Nanobody substitutions against a bacterial HTH HARE-type domain

An aspartate sits partway along a helix, its negative charge set beside an isoleucine and about a turn away from a valine and an arginine. This mixture of charged and oily side chains belongs to our target, a bacterial HTH HARE-type domain-containing protein, and the sequence we use may be just one domain of it.

Here is the target: MSRPAVLEQDPGAWMADAIDYIVRRANAVGTVTADDLRRDLPEPHHPNAVGRAFGIASSRNLITKVRPVNSTTRSRHGGGSWAWGLHESQMVRAA

And here is the starting binder, a nanobody (VHH): DVQLVESGGGLVQPGGSLRLSCAASGFTFSDYRMSWFRQAPGKEREFIGAITGVVPLTYYADSEKGRFTISRDNSKNTLYLQMNSLRPEDTAVYYCAASTQSNGKRISGYQYWGQGTLVTVSS

Folding the sequences together gives this model.
């Protein structure tokens, strides 16, 4: 473990912040993409962290795939990524 | 006016438990990553753990072995630290801290701090 997370970038801190961002943006804007995350958060310590954040959020039923999108970042995942929206369990319903 | 006010500190015997609270005001609590730190006499302030805001996810310093649990209640603007199996080396001033995730250039930094609450673990 490196020094305290508040004083240095901690991979666990980044990941928690990334998952929180993903859900917050999906709620506020309707969808969220990997490019949104890369634009708005600091560079992660590991190159696969962005994909992992979406994977974790998806596996916890916080988000769901809406449609394919082109990414500005090429990766070993091929030529596509996804726009993600809130999973139905997270949606605010009208009164 | 942002304020963070810790409470719940006191004297406790080894092996005991204590729950600390941090009452927050002056900002949208659910938007902030909240964290606990402590500072023992003669030592540097050390990170204990944090919990994010909209999706409450926790992470802890590697040195924490599961005796401490962080939680938050966004409806009460309150952060909690549950400390179990306390030992004399846990004696310290405990601080809560807040960092915005949506407003600043520095997502990893902590912008606001409480004044601390003293925990003394002694026979």
């Amino acid at each position: 473990m490196s020094r305290p997370a508040v004083l240095e970038q901690d991979p666990g801190a980044w990941m928690a912040d990334a998952i929180d961002y993903i859900v917050r943006r999906a709620n506020a804007v309707g969808t969220v993409t990997a490019d949104d995350l890369r634009r708005d958060l600091p560079e992660p310590h590991h190159p696969n962290a962005v994909g992992r954040a979406f994977g974790i959020a998806s596996s916890r039923n916080l988000i769901t795939k809406v449609r394919p999108v082109n990414s500005t970042t090429r990766s070993r995942h091929g030529g596509g990524s996804w726009a993600w929206g809130l999973h139905e369990s997270q949606m605010v319903r009208a009164a | 006016d942002v304020q963070l006010v810790e409470s719940g500190g006191g004297l406790v015997q080894p092996g005991g438990s204590l729950r600390l609270s941090c009452a927050a005001s002056g900002f949208t609590f659910s938007d902030y990553r909240m964290s606990w730190f402590r500072q023992a006499p003669g030592k540097e302030r050390e990170f204990i753990g944090a919990i994010t805001g909209v999706v409450p996810l926790t992470y802890y310093a590697d040195s924490e072995k599961g005796r401490f649990t962080i939680s938050r209640d966004n409806s009460k603007n309150t952060l909690y630290l549950q400390m179990n199996s306390l030992r004399p080396e846990d004696t310290a001033v405990y601080y809560c801290a807040a960092s915005t995730q949506s407003n600043g250039k520095r997502i990893s930094g902590y912008q606001y701090w409480g004044q601390g609450t003293l925990v003394t673990v002694s026979s």

Residues are numbered sequentially along each chain, with no antibody numbering scheme. All structures and outcomes are computed rather than measured, with each effect coming from a comparison of how a structure prediction model scores the interfaces. Every variant is made from, and judged against, the best design so far, which we call the baseline. At the outset this is the starting nanobody, which the model cannot place on the target with confidence.

We begin with Gly53Ala, in the binder's CDR2. It is far superior by the score. The complex now has a defined arrangement, in which the backbone of Ala53 hydrogen-bonds to target Asp20, our helical aspartate. Glycine has the same backbone groups, so the added methyl probably acts indirectly, restricting a flexible loop to a shape that suits the aspartate. Ala53 goes into the baseline.

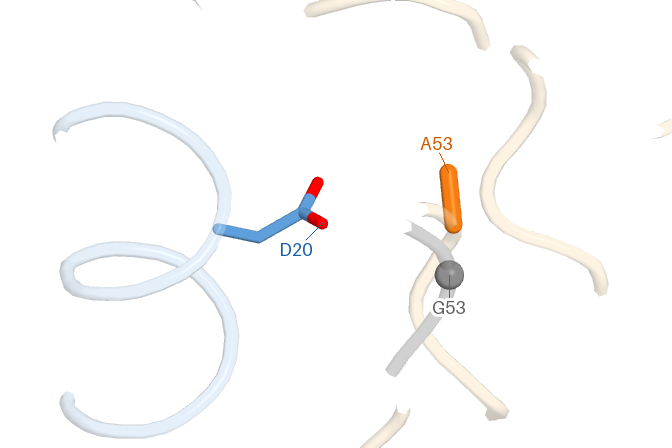
Gly53Ala beside target Asp20, with the old side chain in gray, the new one in orange and target residues in blue. Here and below, any dashes link polar atoms that lie close in one sampled model; the text counts only contacts that most of the models share.

Further along CDR2, Tyr59Met makes predicted affinity fall sharply. Binder Tyr59 lies against target Ala13, Ala16 and Asp17 and hydrogen-bonds to Asp17, whereas the methionine variant has no reliable placement. Small alanines leave room for a flat ring to rest on a helix, and a flexible methionine offers neither that ring nor its hydroxyl. We keep the tyrosine.

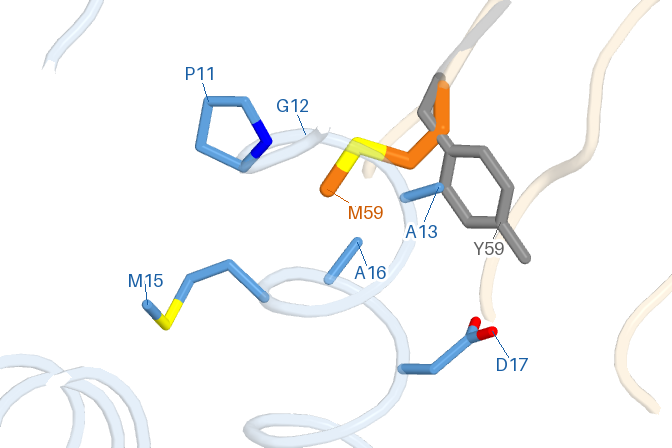
Tyr59Met laid onto the baseline pose, near target Ala13, Ala16 and Asp17.

The combination Arg33Lys + Thr100Asp + Gln101Ile spans CDR1 and CDR3, and the model finds it much less likely to bind. In the baseline, binder Arg33 forms a salt bridge with target Asp17, Thr100 grazes target Arg24, and Gln101 has no consistent partner. With the substitutions, the docking becomes uncertain. Because they arrive together, we cannot assign the loss to any one of them.

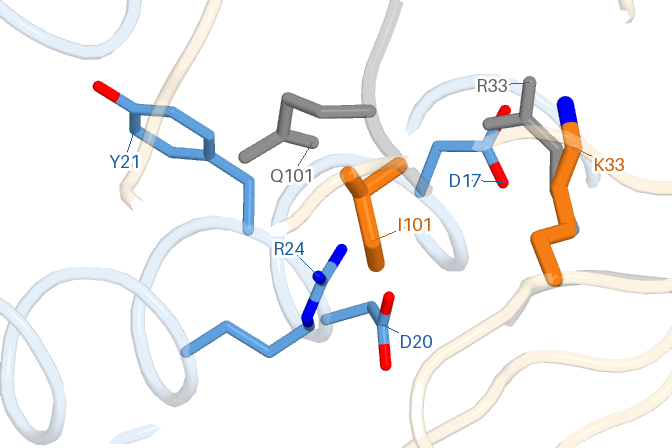
Arg33Lys and Gln101Ile on the baseline pose, with target Asp17, Asp20, Tyr21 and Arg24.

Gly104Asp, in CDR3, is predicted to be very harmful. Binder Gly104 makes no persistent contact at this stage, yet replacing it leaves the model unable to settle on a complex, so lost contacts do not explain the result. An added carboxylate might be repelled by the target's acidic residues, or the loop may have no room for a side chain.

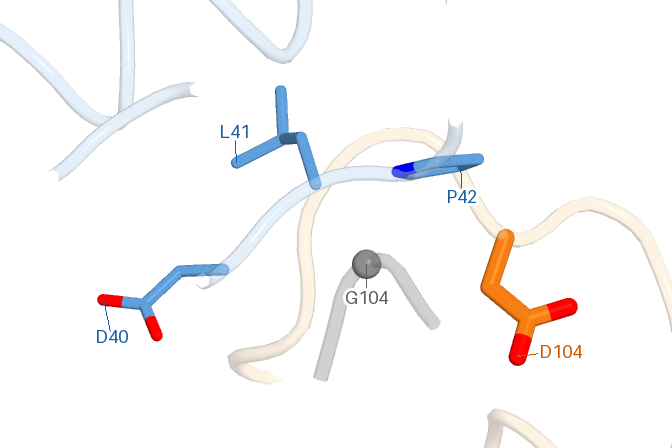
Gly104Asp on the baseline pose, near target Asp40, Leu41 and Pro42.

Gly104Leu puts an uncharged side chain in the same place, and it is far inferior by the score. Once more there is no dependable docking. Charge alone cannot account for both results, so the likelier inference is that CDR3 needs glycine's small size or its unusual backbone freedom. Gly104 stays.

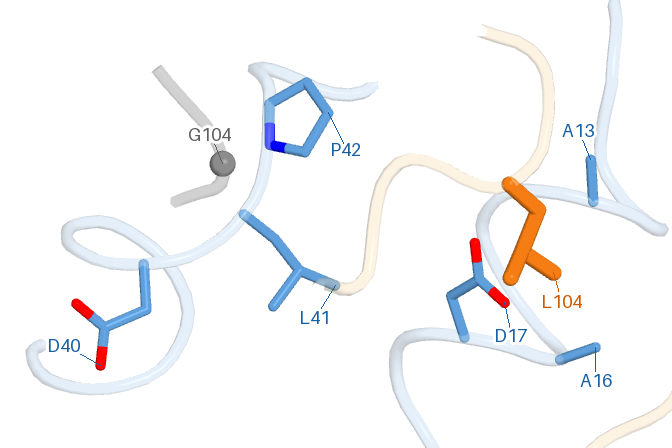
Gly104Leu on the baseline pose, with target residues including Ala13, Asp17 and Leu41.

Now consider Arg33Lys + Val54Phe + Thr100Asp. Predicted affinity rises. Binder Lys33 preserves the salt bridge to target Asp17, and Asp100 brushes target Arg24 as lightly as threonine does. In CDR2, Phe54 retains valine's backbone hydrogen bond to target Asp20 and its packing against Val23 and Arg24, while the larger ring also reaches target Asn27 and Arg93. Next door, binder Val55 gains contact with target Leu62.

The wider packing is a plausible source of the gain, although no variant isolates it. We also learn that Lys33 and Asp100 are acceptable in this company. The earlier combination may suffer from Ile101, or Phe54 may offset a cost here. All three substitutions enter the baseline.

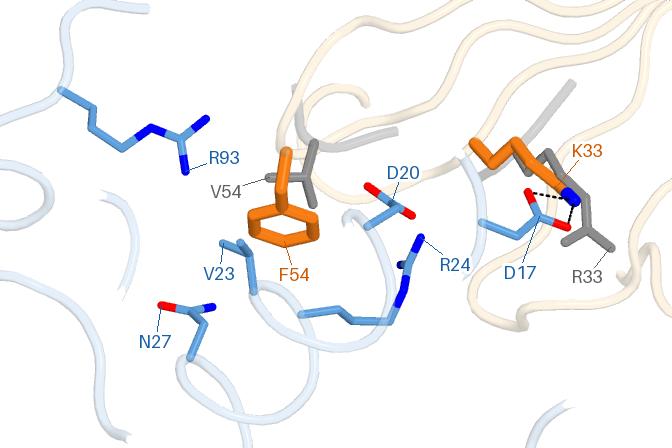
Val54Phe and Arg33Lys among target Asp17, Asp20, Val23, Arg24, Asn27 and Arg93.

With Leu57Glu, in CDR2, the nanobody is much less likely to bind, by the model. Binder Leu57 covers target Ala16 and Ile19, and the glutamate variant cannot be placed convincingly. A carboxylate is costly to bury against these nonpolar side chains, and the helix's nearby aspartates probably make it less welcome still.

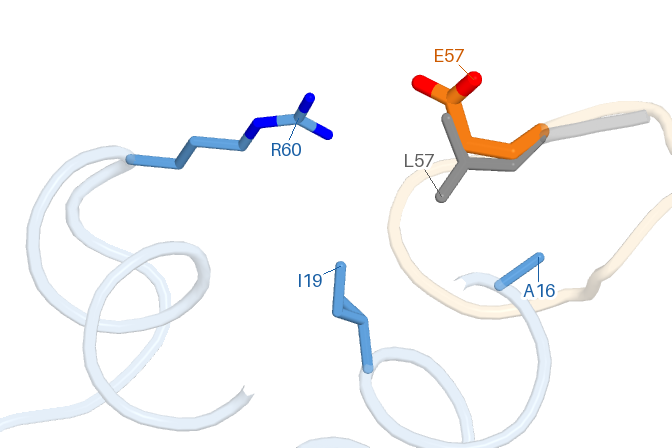
Leu57Glu on the baseline pose, facing target Ala16, Ile19 and Arg60.

Phe54Leu trades the aromatic ring for a smaller hydrophobic group, and predicted affinity falls steeply. The nanobody shifts, and Leu54 holds on to target Val23 alone, losing the backbone hydrogen bond to Asp20 and the packing against Arg24, Asn27 and Arg93. Size is an incomplete explanation, since the still smaller valine supports that hydrogen bond. Leucine's particular shape may seat the loop poorly.

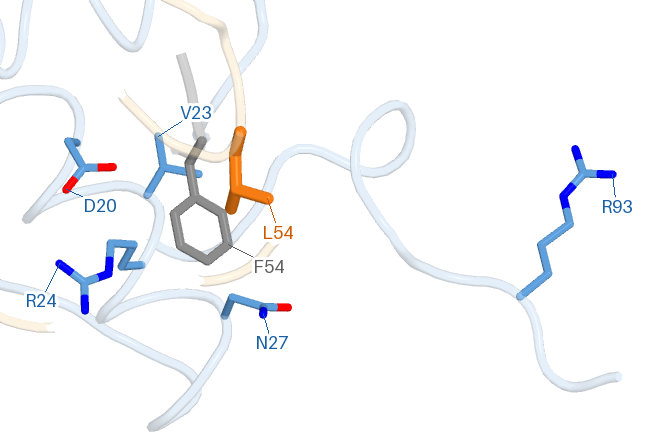
Phe54Leu with target Asp20, Val23, Arg24, Asn27 and Arg93.

Tyr59Ile is far inferior to the baseline by the score. In place of tyrosine's packing across target Ala13, Ala16 and Asp17, and its hydrogen bond to Asp17, we get no trustworthy complex. Taken with the methionine result, this suggests that hydrophobicity is not enough at binder position 59, though neither variant separates the value of the ring from that of the hydroxyl.

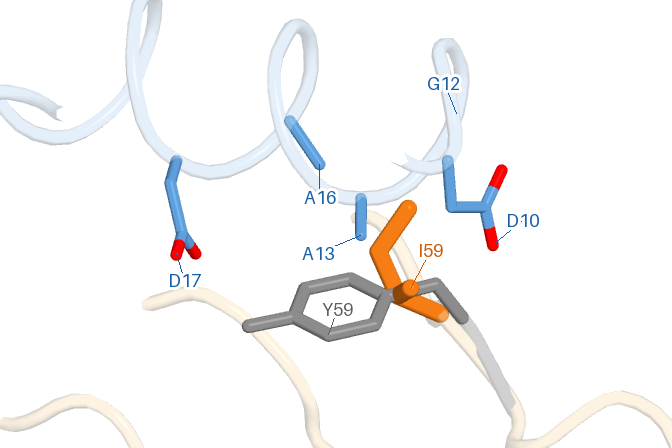
Tyr59Ile on the baseline pose, near target Gly12, Ala13, Ala16 and Asp17.

Leu57Val shortens a side chain while keeping it nonpolar, and is predicted to be strongly harmful. The nanobody docks in another way, with Val57 against target Leu62 instead of Ala16 and Ile19. Valine presumably lacks the reach to cover the original patch, so the baseline retains leucine.

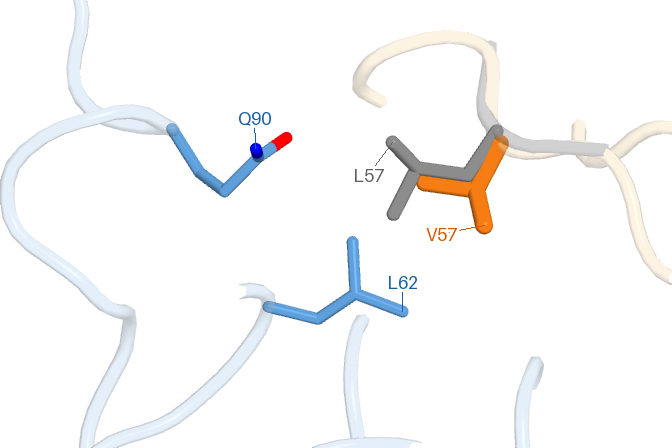
Leu57Val with target Leu62 and Gln90, the baseline binder laid onto the variant's pose.

Asp31Pro + Thr52Ser + Ser102Lys changes a residue in each CDR, and predicted affinity falls a long way. Binder position 31 keeps its backbone hydrogen bond to target Arg24. Thr52 rests against target Ala16 and Asp20, but serine keeps only Ala16. Ser102 meets target Asp17 and Leu41, whereas lysine finds no stable partner. The binder also slides, separating its Phe54 from target Asn27 and its Val55 from target Leu62. Several small losses may add up, but we cannot apportion them among the substitutions, and none is kept.

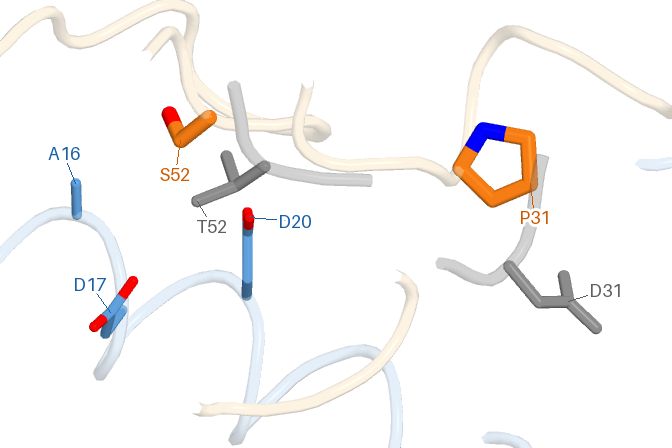
Thr52Ser and Asp31Pro with target Ala16, Asp17 and Asp20.

In CDR3, Asp100Trp makes binding much less likely in the model. Binder Asp100 only skims target Arg24, and with tryptophan there the whole placement is in doubt. Such a light contact hardly explains so large an effect. Since both threonine and aspartate are compatible with a defined complex, the bulk of the indole is a more plausible cause than the loss of charge.

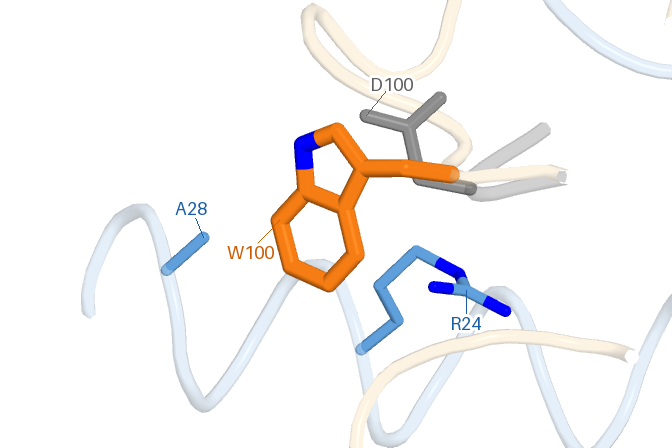
Asp100Trp on the baseline pose, near target Arg24 and Ala28.

Back in CDR2, Pro56Gly is predicted to be helpful. Proline has no lasting contact with the target, and glycine comes only just within reach of target Asp20, so the notable changes lie elsewhere. Binder Thr52 gains a hydrogen bond to Asp20 and binder Lys105 settles against target Ala13, while Phe54 gives up target Asn27. Releasing proline's backbone constraint probably lets the loop fit more closely around the aspartate. Gly56 joins the baseline.

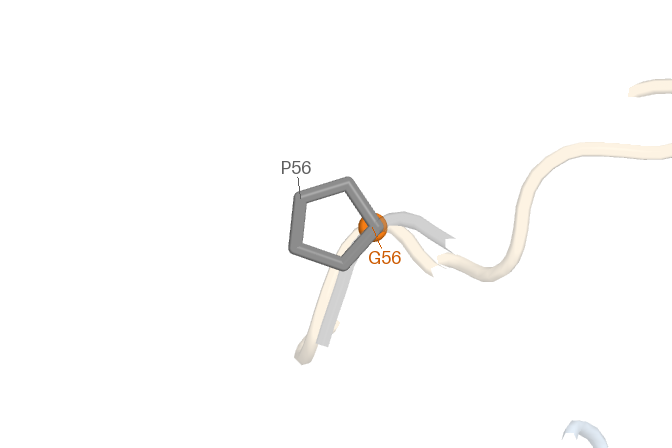
Pro56Gly, with no target residue close enough to be drawn.

The CDR1 variant Lys33His is far inferior by the score. Lysine's salt bridge to target Asp17 disappears, and the nanobody takes up a different orientation, with His33 against target Ala16, Asp17 and Asp20. Histidine is shorter than lysine or arginine and mostly uncharged at neutral pH, which suggests that this position needs a positive charge on a long side chain.

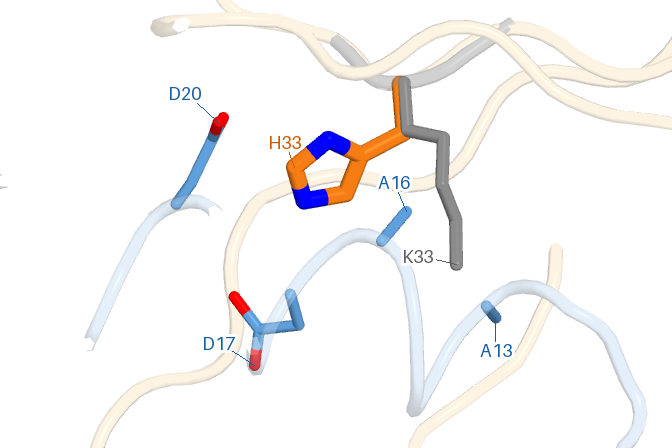
Lys33His with target Ala13, Ala16, Asp17 and Asp20, the baseline binder laid onto the variant's pose.

Asn103Phe, in CDR3, leaves predicted affinity about unchanged. Asparagine makes only glancing contact with target Asp17, while phenylalanine nestles against target Tyr21, Arg24, Arg25 and Ala28. As the binder shifts, its Lys33 adds packing against Asp17, Phe54 regains target Asn27, and Gln101 makes a backbone hydrogen bond to Arg24. In exchange, target Asp20 loses its hydrogen bond to binder Ala53 and its packing with Phe54, and binder Val55 leaves target Leu62. The gains appear to be cancelled by a looser CDR2, and the baseline keeps Asn103.

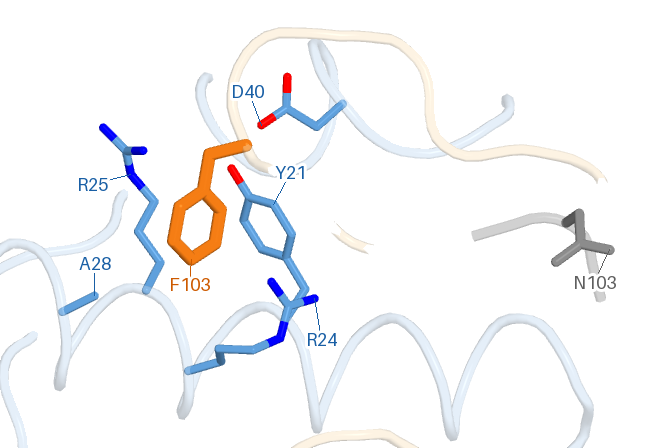
Asn103Phe near target Tyr21, Arg24, Arg25 and Ala28, the baseline binder laid onto the variant's pose.

Leu57Met is predicted to be harmless, with no clear gain. Methionine covers target Ala16 and Ile19 just as leucine does. Set beside glutamate and valine, it suggests that binder position 57 needs both nonpolar character and enough length. Leucine remains in the baseline.

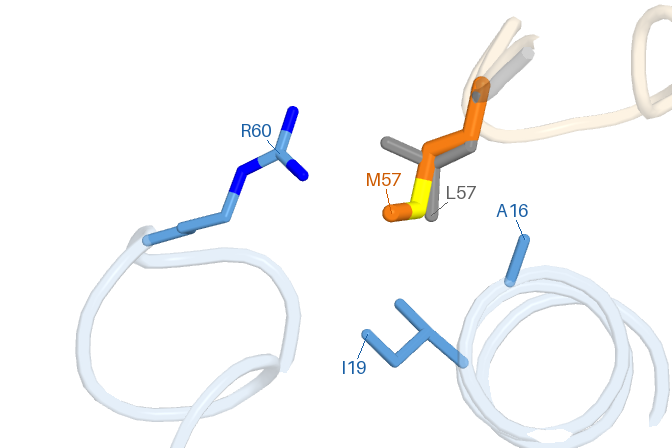
Leu57Met beside target Ala16, Ile19 and Arg60.

With Lys33Pro, predicted affinity falls heavily. The salt bridge to target Asp17 is gone, and Pro33 meets target Asp20 in a rearranged complex. Proline may also distort the backbone, but what it shares with histidine is the lack of a dependable positive charge, which is the simplest reading of both results.

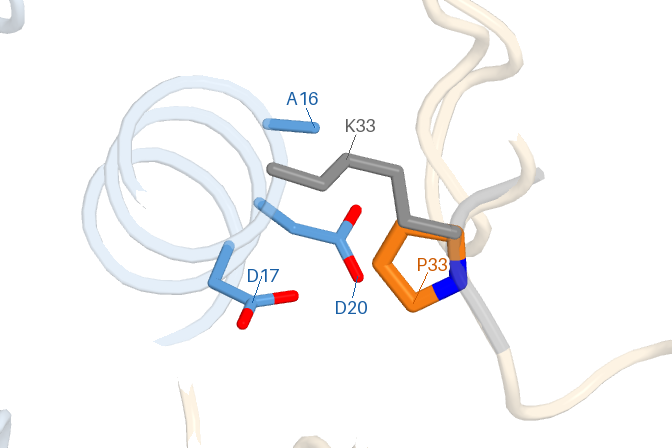
Lys33Pro with target Ala16, Asp17 and Asp20, the baseline binder laid onto the variant's pose.

Ala53Asn + Phe54His + Gly104Asn brings polar side chains into CDR2 and CDR3. By the model, this variant is far less likely to bind, and its position on the target is unresolved. In the baseline, binder Ala53 and Phe54 make backbone hydrogen bonds to target Asp20, and Phe54 lies against Asp20, Val23 and Arg24. Binder Gly104 by now has a backbone hydrogen bond to target Asp17. The other replacements of Gly104 make Asn104 a suspect, but any of these changes could contribute.

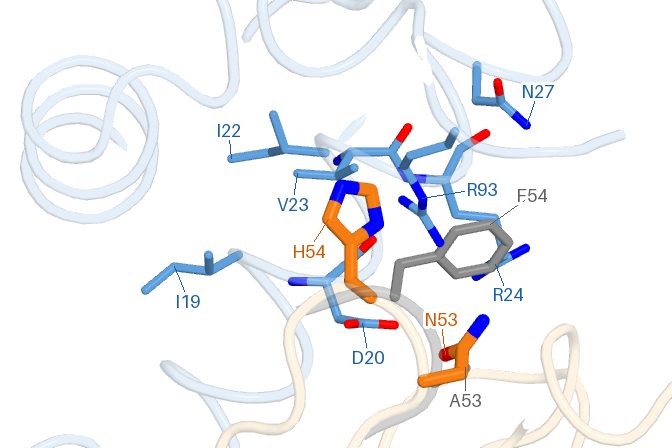
Phe54His and Ala53Asn on the baseline pose, with target residues including Asp20, Val23 and Arg24.

Phe54Ile comes out about level with the baseline by the score. Isoleucine preserves the backbone hydrogen bond to target Asp20 and the packing against Asp20, Val23 and Arg24, so an aromatic ring seems dispensable. Like valine, isoleucine branches close to the backbone, which may suit this spot better than leucine's shape. That inference is tentative, because the leucine variant carries Pro56 and this one carries Gly56. Phe54 stays.

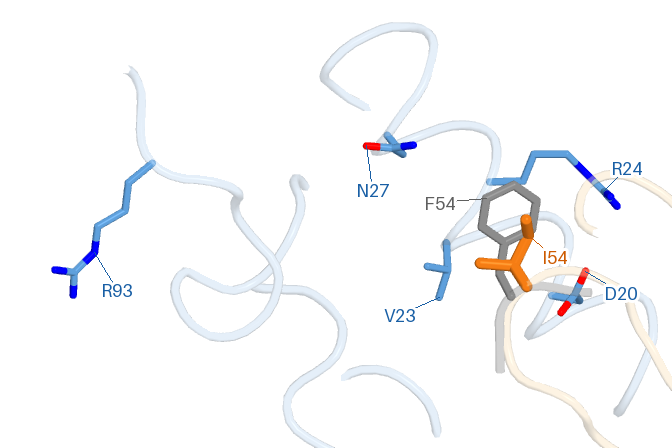
Phe54Ile with target Asp20, Val23, Arg24, Asn27 and Arg93.

The best design overall is therefore the starting nanobody with Arg33Lys + Gly53Ala + Val54Phe + Pro56Gly + Thr100Asp. It is far superior to the start by the score, and its interface is predicted with confidence.

Its sequence is: DVQLVESGGGLVQPGGSLRLSCAASGFTFSDYKMSWFRQAPGKEREFIGAITAFVGLTYYADSEKGRFTISRDNSKNTLYLQMNSLRPEDTAVYYCAASDQSNGKRISGYQYWGQGTLVTVSS

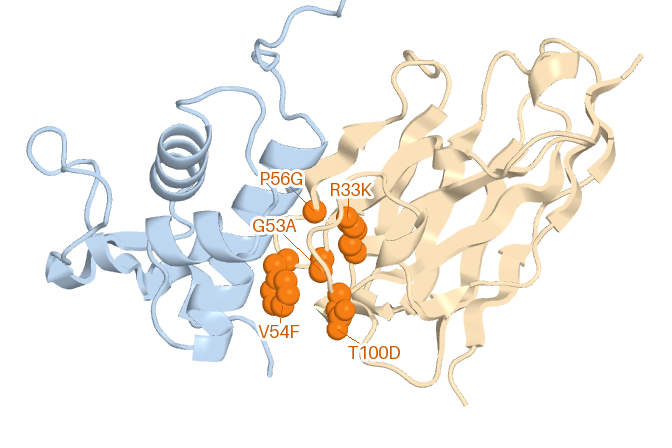
The whole final complex, with the target in pale blue, the binder in pale orange and the side chains that differ from the start as orange spheres.

So what does this target want from a binder? The predictions favor a CDR2 that wraps around target Asp20, with hydrogen bonds from Thr52 and from the backbone of Ala53, Phe54 and Val55. Loop shape seems to matter position by position, since alanine is preferred to glycine at 53 and glycine to proline at 56. Around this polar centre, the model favors fitted hydrophobic side chains: phenylalanine or isoleucine at 54 against target Val23 and Arg24, valine at 55 against target Ile19, Val23 and Leu62, and leucine or methionine at 57 over target Ala16 and Ile19.

Target Asp17 is the other anchor. Here the predictions favor lysine or arginine at binder position 33 for the salt bridge, tyrosine at 59 for flat packing and a hydrogen bond, and glycine at 104 for a close backbone approach. Binder Ser102 and Lys105 complete the edge against target Leu41 and Ala13, respectively.

The predictions disfavor removing the charge at 33, replacing Tyr59 with a nonaromatic side chain, putting a short or acidic residue at 57, and adding bulk at 100 or 104. Leucine at 54 also fares poorly, at least alongside Pro56. And extra packing elsewhere brings no predicted benefit when it comes at the expense of the hold on target Asp20.